# Side-chain recognition between a minibinder and a Pseudomonas endonuclease

The target was an ATP-dependent endonuclease from Pseudomonas, possibly a single domain of it.

Target sequence: MPPRTVRKTNQTILFAVEGDTELAFLTHVKGCYGGRDCNVSVRIRNARGHGPLGIVDALISGVRGKSYDFLAAMLDSDIPLCDESKRYFKRYGVTLFQSNPAIEGTILKLGNNRLLENAATGDCKRMLAKLYPGDSMDVRFYERHFNKEFIDANRGRVLLVDELIDYLTAPK

Starting minibinder, 78 residues: MSLFEELRKIANEAQERNRGIKDPEEVAEIVEKALNKHPKVRVTKTIVKGDRLAFEIRERDKPEVVGELVAKYKPKKQ

Folding the sequences together gives this model.
């Protein structure tokens, strides 16, 4: 009989995202770095664009009747956090991944594109659409333009992406 | 070698020379100064976050950000 392998935890993450673009991006990154060998299970919930309180609601709904080792959220920095959401995130130790100004900016930086220092969300959306054909709300967009090999080579260009990959494979 | 690869090399060499320093804020300041010696860029933001150092880098003659440079800080063991 082979000896039993004893692992201390099979770690679980509940990860709330602000909208469809974040969902597609996170789903793709999870697919690139997740799997049986990493012993981390990630459940993603979409807040459907209702801001920081929508994120809180997605987390509250997601933990109903379930136990997760870690709570995380992905949201844009261009929408300020209200006091209620700040208190929830602090109280429950929610790890935040905030894009500046928005997820499209994170994606553009990952693609080695230069941005104006104060580029607005709208500028990032227009630039992304111009440079990358396809629908950024579809996981296949990321499979095409930002495959695992490309992300591996470029994660050191974007703090959020570098932190996200480490978190998805070894949360703390 | 690209500009970003030059900057990564500068940052890595500065970190390797300073692995005896225990305070990551002090190492980040040293790396920032080394990066700022490059004639084409300057560091516009330095972030220390656990064992991770990040530097937002801008070309001197342009309003555009070149990118962020992310590195892990690992001091020498005693």
């Amino acid at each position: 009989m082979p000896p039993r392998t004893v692992r201390k935890t099979n770690q679980t993450i509940l990860f709330a995202v602000e909208g469809d673009t974040e969902l597609a991006f996170l789903t793709h990154v999870k697919g690139c770095y997740g799997g049986r060998d990493c012993n981390v299970s990630v459940r993603i919930r979409n807040a459907r664009g209702h801001g920081p309180l929508g994120i809180v609601d997605a987390l509250i709904s997601g933990v109903r009747g379930k136990s997760y080792d870690f709570l995380a959220a992905m949201l844009d920095s261009d929408i300020p956090l209200c006091d209620e959401s700040k208190r929830y995130f602090k109280r429950y130790g929610v790890t935040l991944f905030q894009s500046n100004p928005a997820i499209e900016g994170t994606i553009l930086k990952l693609g080695n594109n230069r941005l104006l220092e104060n580029a607005a969300t709208g500028d990032c959306k227009r630039m992304l659409a111009k440079l990358y054909p396809g629908d950024s709300m579809d996981v296949r967009f990321y499979e095409r333009h930002f495959n695992k090999e490309f992300i591996d080579a470029n994660r050191g260009r974007v703090l959020l992406v570098d932190e996200l990959i480490d978190y998805l494979t070894a949360p703390k | 070698m690209s500009l970003f690869e030059e900057l990564r090399k500068i940052a890595n060499e500065a970190q390797e020379r300073n692995r005896g320093i225990k305070d990551p804020e002090e190492v980040a300041e040293i790396v920032e100064k080394a990066l700022n010696k490059h004639p084409k860029v300057r560091v516009t933001k330095t972030i220390v976050k656990g064992d991770r150092l990040a530097f937002e880098i801008r070309e001197r003659d342009k309003p555009e950000v070149v990118g962020e440079l992310v590195a892990k800080y690992k001091p020498k063991k005693q």

The target's site had two parts. A largely helical stretch presented Gly156, Arg157 and hydrophobic Leu159 beside an acidic patch of Asp162, Glu163 and Asp166. Nearby lay Lys109 and a loop running from Arg114 to Glu117. The binder met both mainly with its three strands.

All structures and binding outcomes here were computed, with no affinity measurements behind them. Each round mutated the parent, the best design up to that point, and was judged against it.

## 1. Leu69→His

Leu69→His, in the binder's third strand, was predicted to impair binding. The leucine had only grazed target Gly156, yet the variant could not be placed reliably. A polar ring may have unsettled the strand itself.

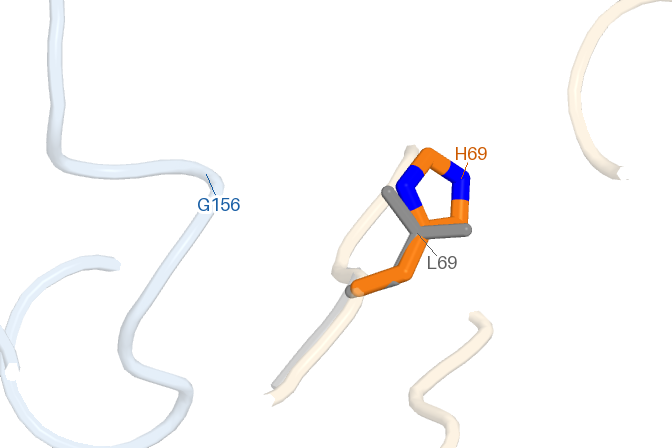
Leu69→His near target Gly156, with the old side chain gray, the new one orange and the target blue. In every panel, a dashed line is a polar contact in that particular model; the text counts only contacts that most of the models share.

## 2. Lys49→Glu

With Lys49→Glu in the first strand, computed binding went down sharply. The lysine had rested against target Glu163 and formed a salt bridge with it. Glutamate gave no dependable binding mode, probably because it faced the acidic patch with a like charge.

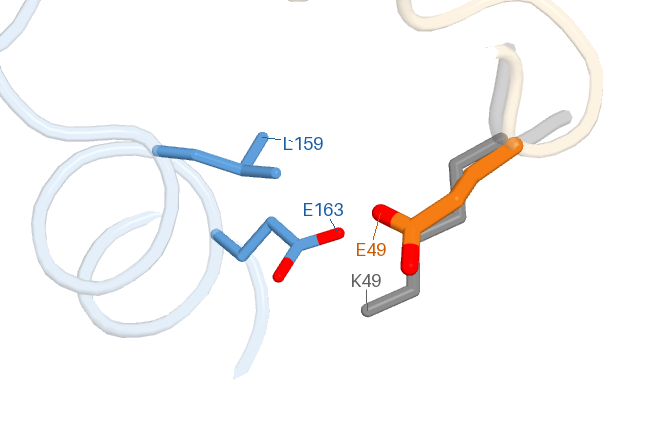
Lys49→Glu laid onto the parent's pose, with target Leu159 and Glu163.

## 3. Lys49→Glu and Ala54→Gly

Combining Lys49→Glu with Ala54→Gly made the design far less likely to bind, by the model. Besides reversing the charge, this removed a second-strand methyl group that had touched target Leu159. No convincing complex emerged, and the glycine's own effect could not be separated.

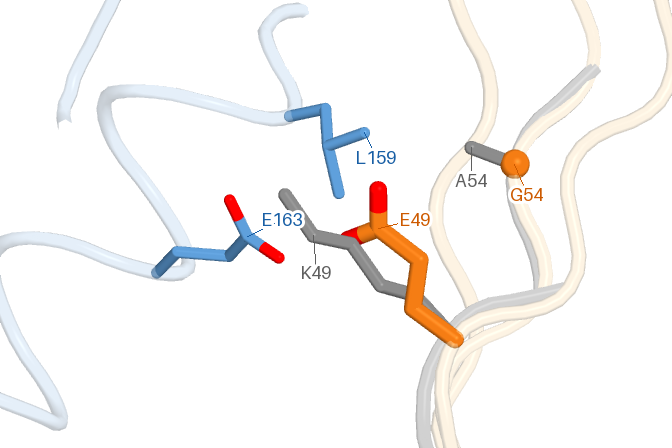
Lys49→Glu and Ala54→Gly overlaid on the parent's pose, with target Leu159 and Glu163.

## 4. Glu68→Val

Glu68→Val, in the third strand, was predicted to destabilize the complex severely. The glutamate had bridged both parts of the site, pairing with target Lys109 and hydrogen-bonding to the backbone of Leu159. Valine's lack of a carboxylate plausibly explained why the variant found no clear position.

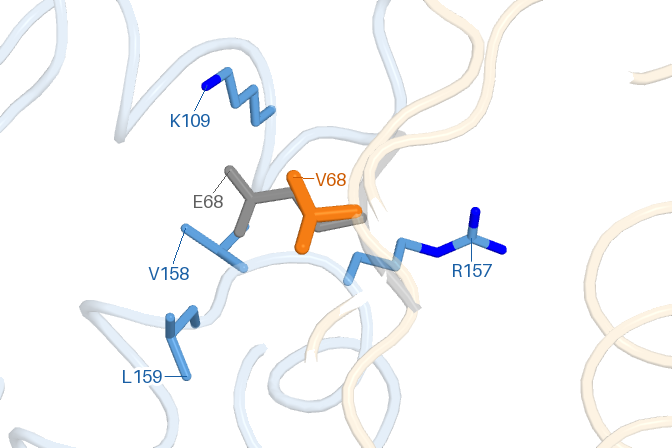
Glu68→Val on the parent's pose, with target Lys109, Arg157, Val158 and Leu159.

## 5. Thr46→Ile and Val65→Tyr

After Thr46→Ile and Val65→Tyr, predicted affinity rose, and both were carried forward. Position 46, in the first strand, made no lasting target contact in either form. In the third strand, Val65 had touched target Glu117 and shared a backbone hydrogen bond with Leu115; tyrosine instead lay against Arg114 and Leu116. Binder Glu64 also gained a backbone bond to Glu117. The broad ring may have covered this loop better, although neither mutation was tested alone.

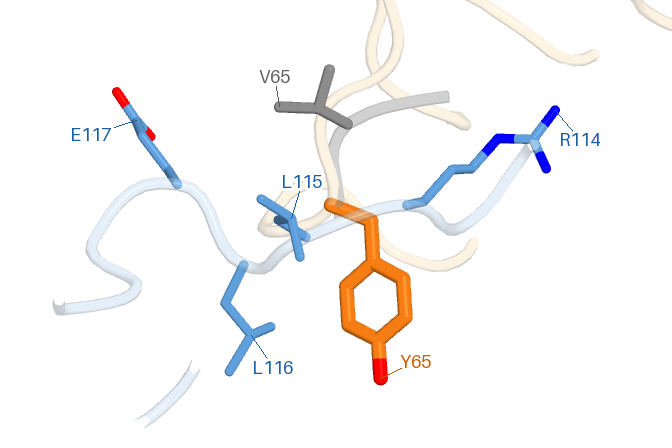
Val65→Tyr beside target Arg114, Leu115, Leu116 and Glu117.

## 6. Phe4→Asn and Val70→Thr

Phe4→Asn with Val70→Thr sent computed binding steeply down. Phe4, in the binder's first helix, had contacted target Gly156 and Arg157. Val70, in the third strand, had bonded backbone to backbone with Gly156 while nestling against Val158, Leu159 and Asp162. Both replacements added polarity, possibly spoiling the packing, and the binder's placement became uncertain.

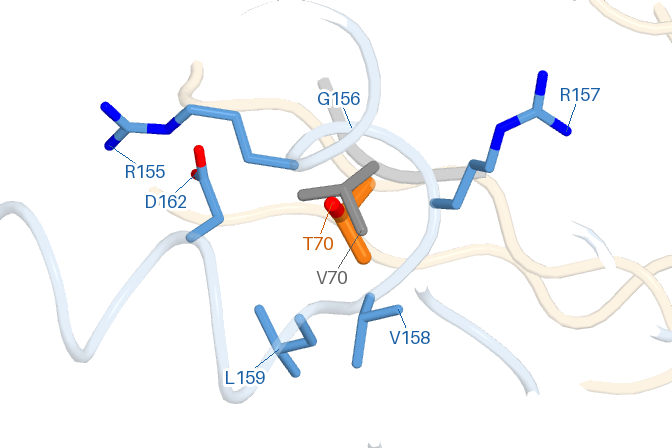
Val70→Thr on the parent's pose, with target Arg155 through Leu159 and Asp162.

## 7. Lys49→Arg and Glu59→Asp

Lys49→Arg and Glu59→Asp were together predicted to improve binding, and entered the parent. Arginine kept the salt bridge to target Glu163, and aspartate, in the second strand, kept the one to target Arg114. Binder Arg8 and Pro63 gained hydrogen bonds to the backbones of target Gly156 and Glu117, respectively. Preserving charge while altering reach may have refined the fit, but each mutation's share was unknown.

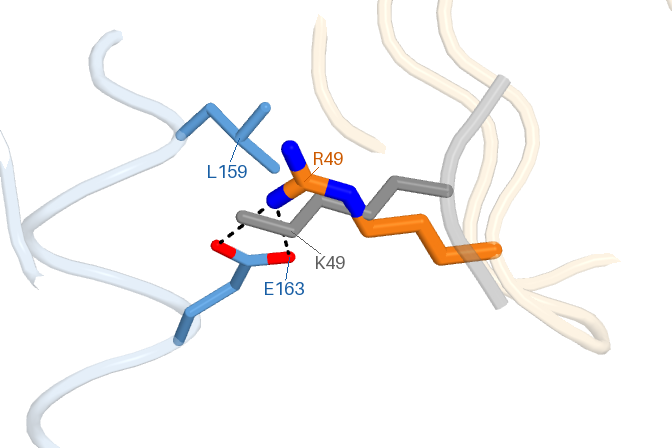
Lys49→Arg with target Leu159 and Glu163.

## 8. Phe4→Met and Val70→Leu

With Phe4→Met and Val70→Leu, predicted affinity fell a long way, and no trustworthy arrangement was found. Hydrophobicity alone was apparently insufficient. Methionine may have lacked the flat face that had met target Arg157, or the larger leucine may have crowded target Gly156 and Leu159.

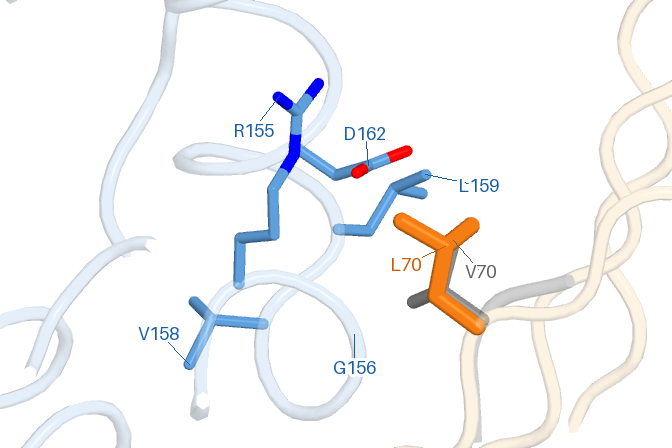
Val70→Leu on the parent's pose, with target Arg155, Gly156, Val158, Leu159 and Asp162.

## 9. Gln15→Met and Tyr73→Pro

Gln15→Met in the first helix and Tyr73→Pro in a loop left computed binding about level, so the parent stayed. Neither position steadily touched the target, before or after. Binder Arg52 gained a salt bridge to target Glu163, while binder Lys72 lost its bridge to Asp166, changes that may have offset each other.

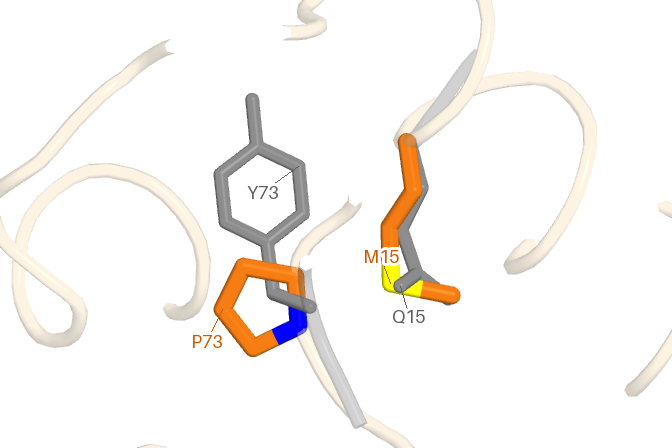
Gln15→Met and Tyr73→Pro, with no target residue close enough to draw.

## 10. Phe4→Gly and Pro63→His

The pair Phe4→Gly and Pro63→His was predicted to destabilize the complex greatly. Glycine removed the ring that had met target Arg157, and histidine replaced a rigid loop residue that had touched and hydrogen-bonded to target Glu117. Either could have cost the design its well-defined placement.

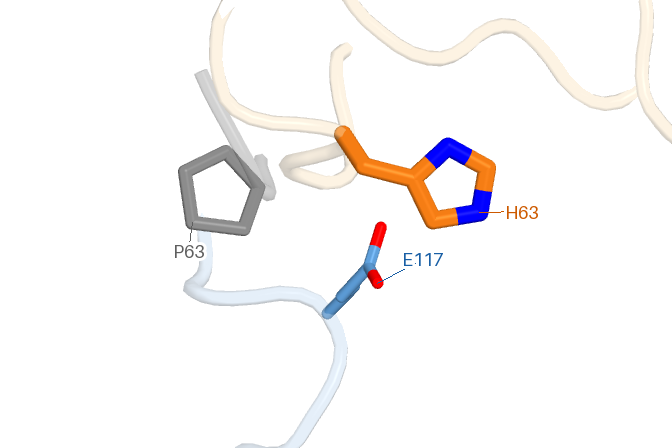
Pro63→His superimposed on the parent's pose, beside target Glu117.

## 11. Gln15→Met

Alone, Gln15→Met made the design more likely to bind, by the model, and was retained. Neither side chain engaged the target steadily, and binder Pro63 merely lost its packing against target Glu117, so the contacts did not explain the gain. The result suggested that Tyr73→Pro had masked a benefit in round 9.

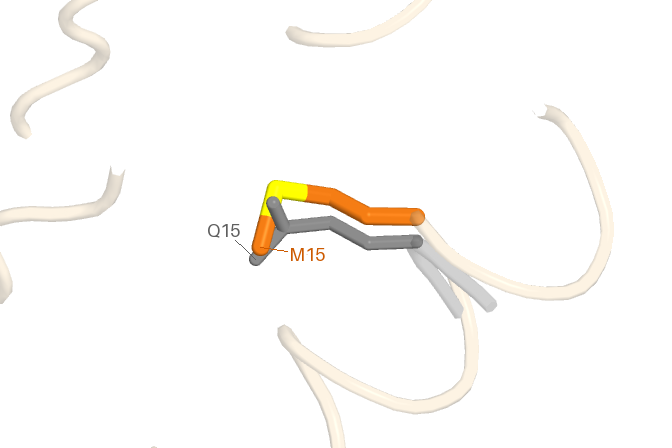
Gln15→Met, with no target residue near enough to show.

## 12. Lys62→Asp and Glu64→Gly

Lys62→Asp with Glu64→Gly was predicted to impair binding badly. Loop position 62 had no steady partner either way. Glu64, in the third strand, had formed a salt bridge with target Arg114, whereas glycine offered a backbone bond to Glu117. Farther off, binder Ile47 and Arg49 lost their packing against target Leu159 and Glu163. Lost charge pairing and added flexibility may both have contributed.

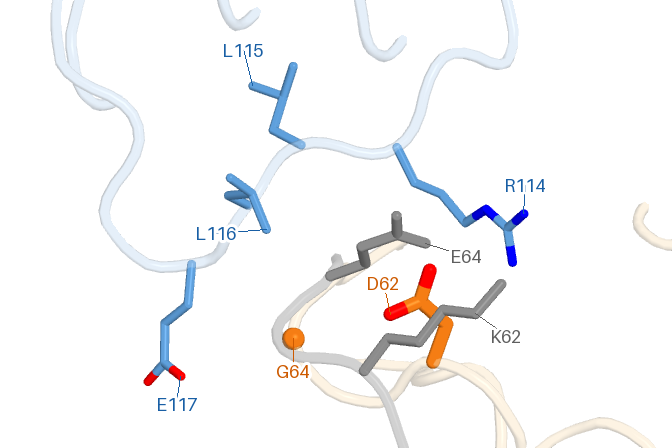
Glu64→Gly and Lys62→Asp, with target Arg114 through Glu117.

## 13. Lys72→Tyr

Following Lys72→Tyr in the third strand, predicted affinity fell sharply. The lysine had paired with target Asp166, and the variant lacked a reliable binding mode. A bulky, neutral ring was presumably a poor match for the acidic patch.

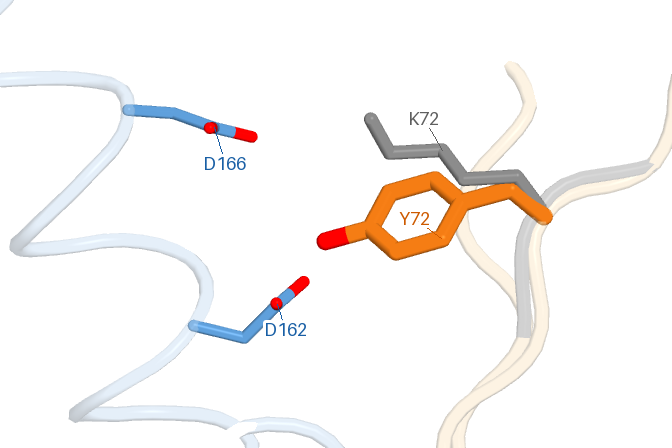
Lys72→Tyr on the parent's pose, with target Asp162 and Asp166.

## 14. Lys62→Asp and Lys77→Pro

Two loop mutations, Lys62→Asp and Lys77→Pro, brought computed binding down. Neither position held a target contact before or after, but binder Glu64 lost its bridge to target Arg114, and Pro63 its backbone bond to Glu117. Asp62, also present in round 12, may have disturbed its neighbors, though it was never isolated.

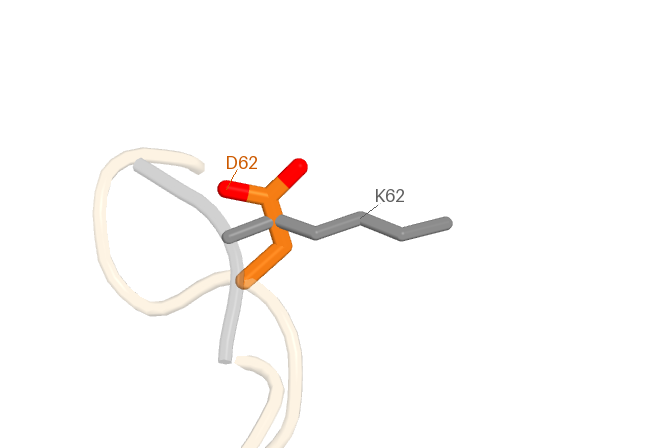
Lys62→Asp, with no target residue within drawing range.

## 15. Asp61→Glu and Tyr73→Pro

Asp61→Glu and Tyr73→Pro left the design less likely to bind, by the model. Both loop positions remained without steady target contacts. As in round 9, Pro73 coincided with loss of the bridge from binder Lys72 to target Asp166, suggesting that proline displaced the adjacent lysine.

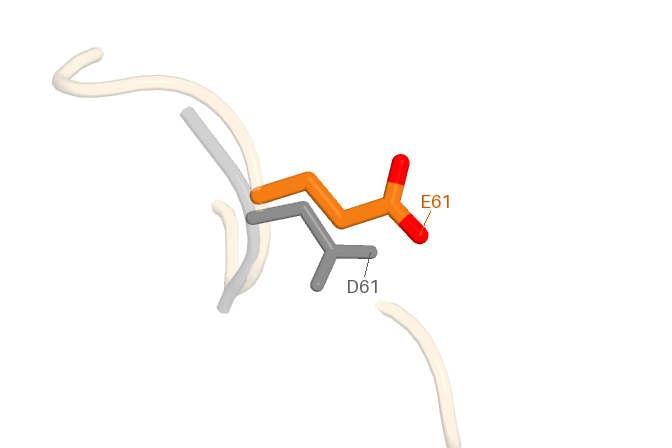
Asp61→Glu, with no target residue close enough to appear.

## What the target wanted

The best design came from round 11 and carried Gln15→Met, Thr46→Ile, Lys49→Arg, Glu59→Asp and Val65→Tyr. Its predicted binding was far better than the starting design's.

Final sequence: MSLFEELRKIANEAMERNRGIKDPEEVAEIVEKALNKHPKVRVTKIIVRGDRLAFEIRDRDKPEYVGELVAKYKPKKQ

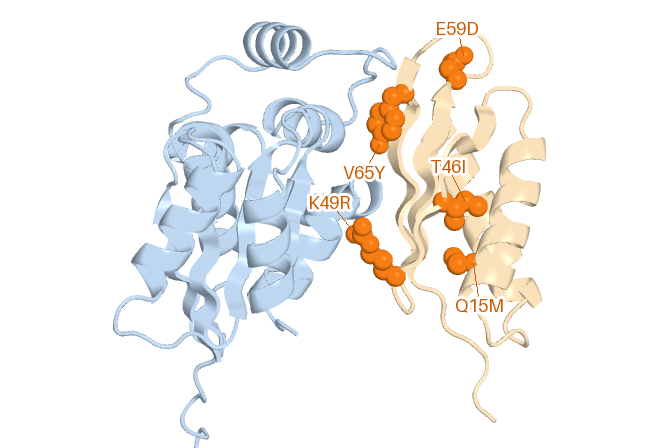
The final complex, with the target pale blue, the binder pale orange and side chains differing from the start as orange spheres.

The predictions favored complementary charges around a closely fitted center. Basic binder residues at 49, 52 and 72 faced target Asp162, Glu163 and Asp166. Acidic ones at 59 and 64 met target Arg114, and Glu68 met Lys109. Between these groups, the binder's nonpolar Ile47, Ala54 and Val70 surrounded target Leu159, while backbone bonds from binder positions 63, 65 and 70 held the alignment. Aromatic rings completed the interface, Phe4 against target Arg157 and Tyr65, in the final design, against Lys109 and Leu115.

The predictions disfavored an acid at 49, valine at 68 and tyrosine at 72. On the weaker evidence of paired mutations, they also argued against replacing Phe4 or Val70, and against Asp62, Gly64 and Pro73. Even away from the main contacts, they preferred leucine to histidine at 69 and methionine to glutamine at 15.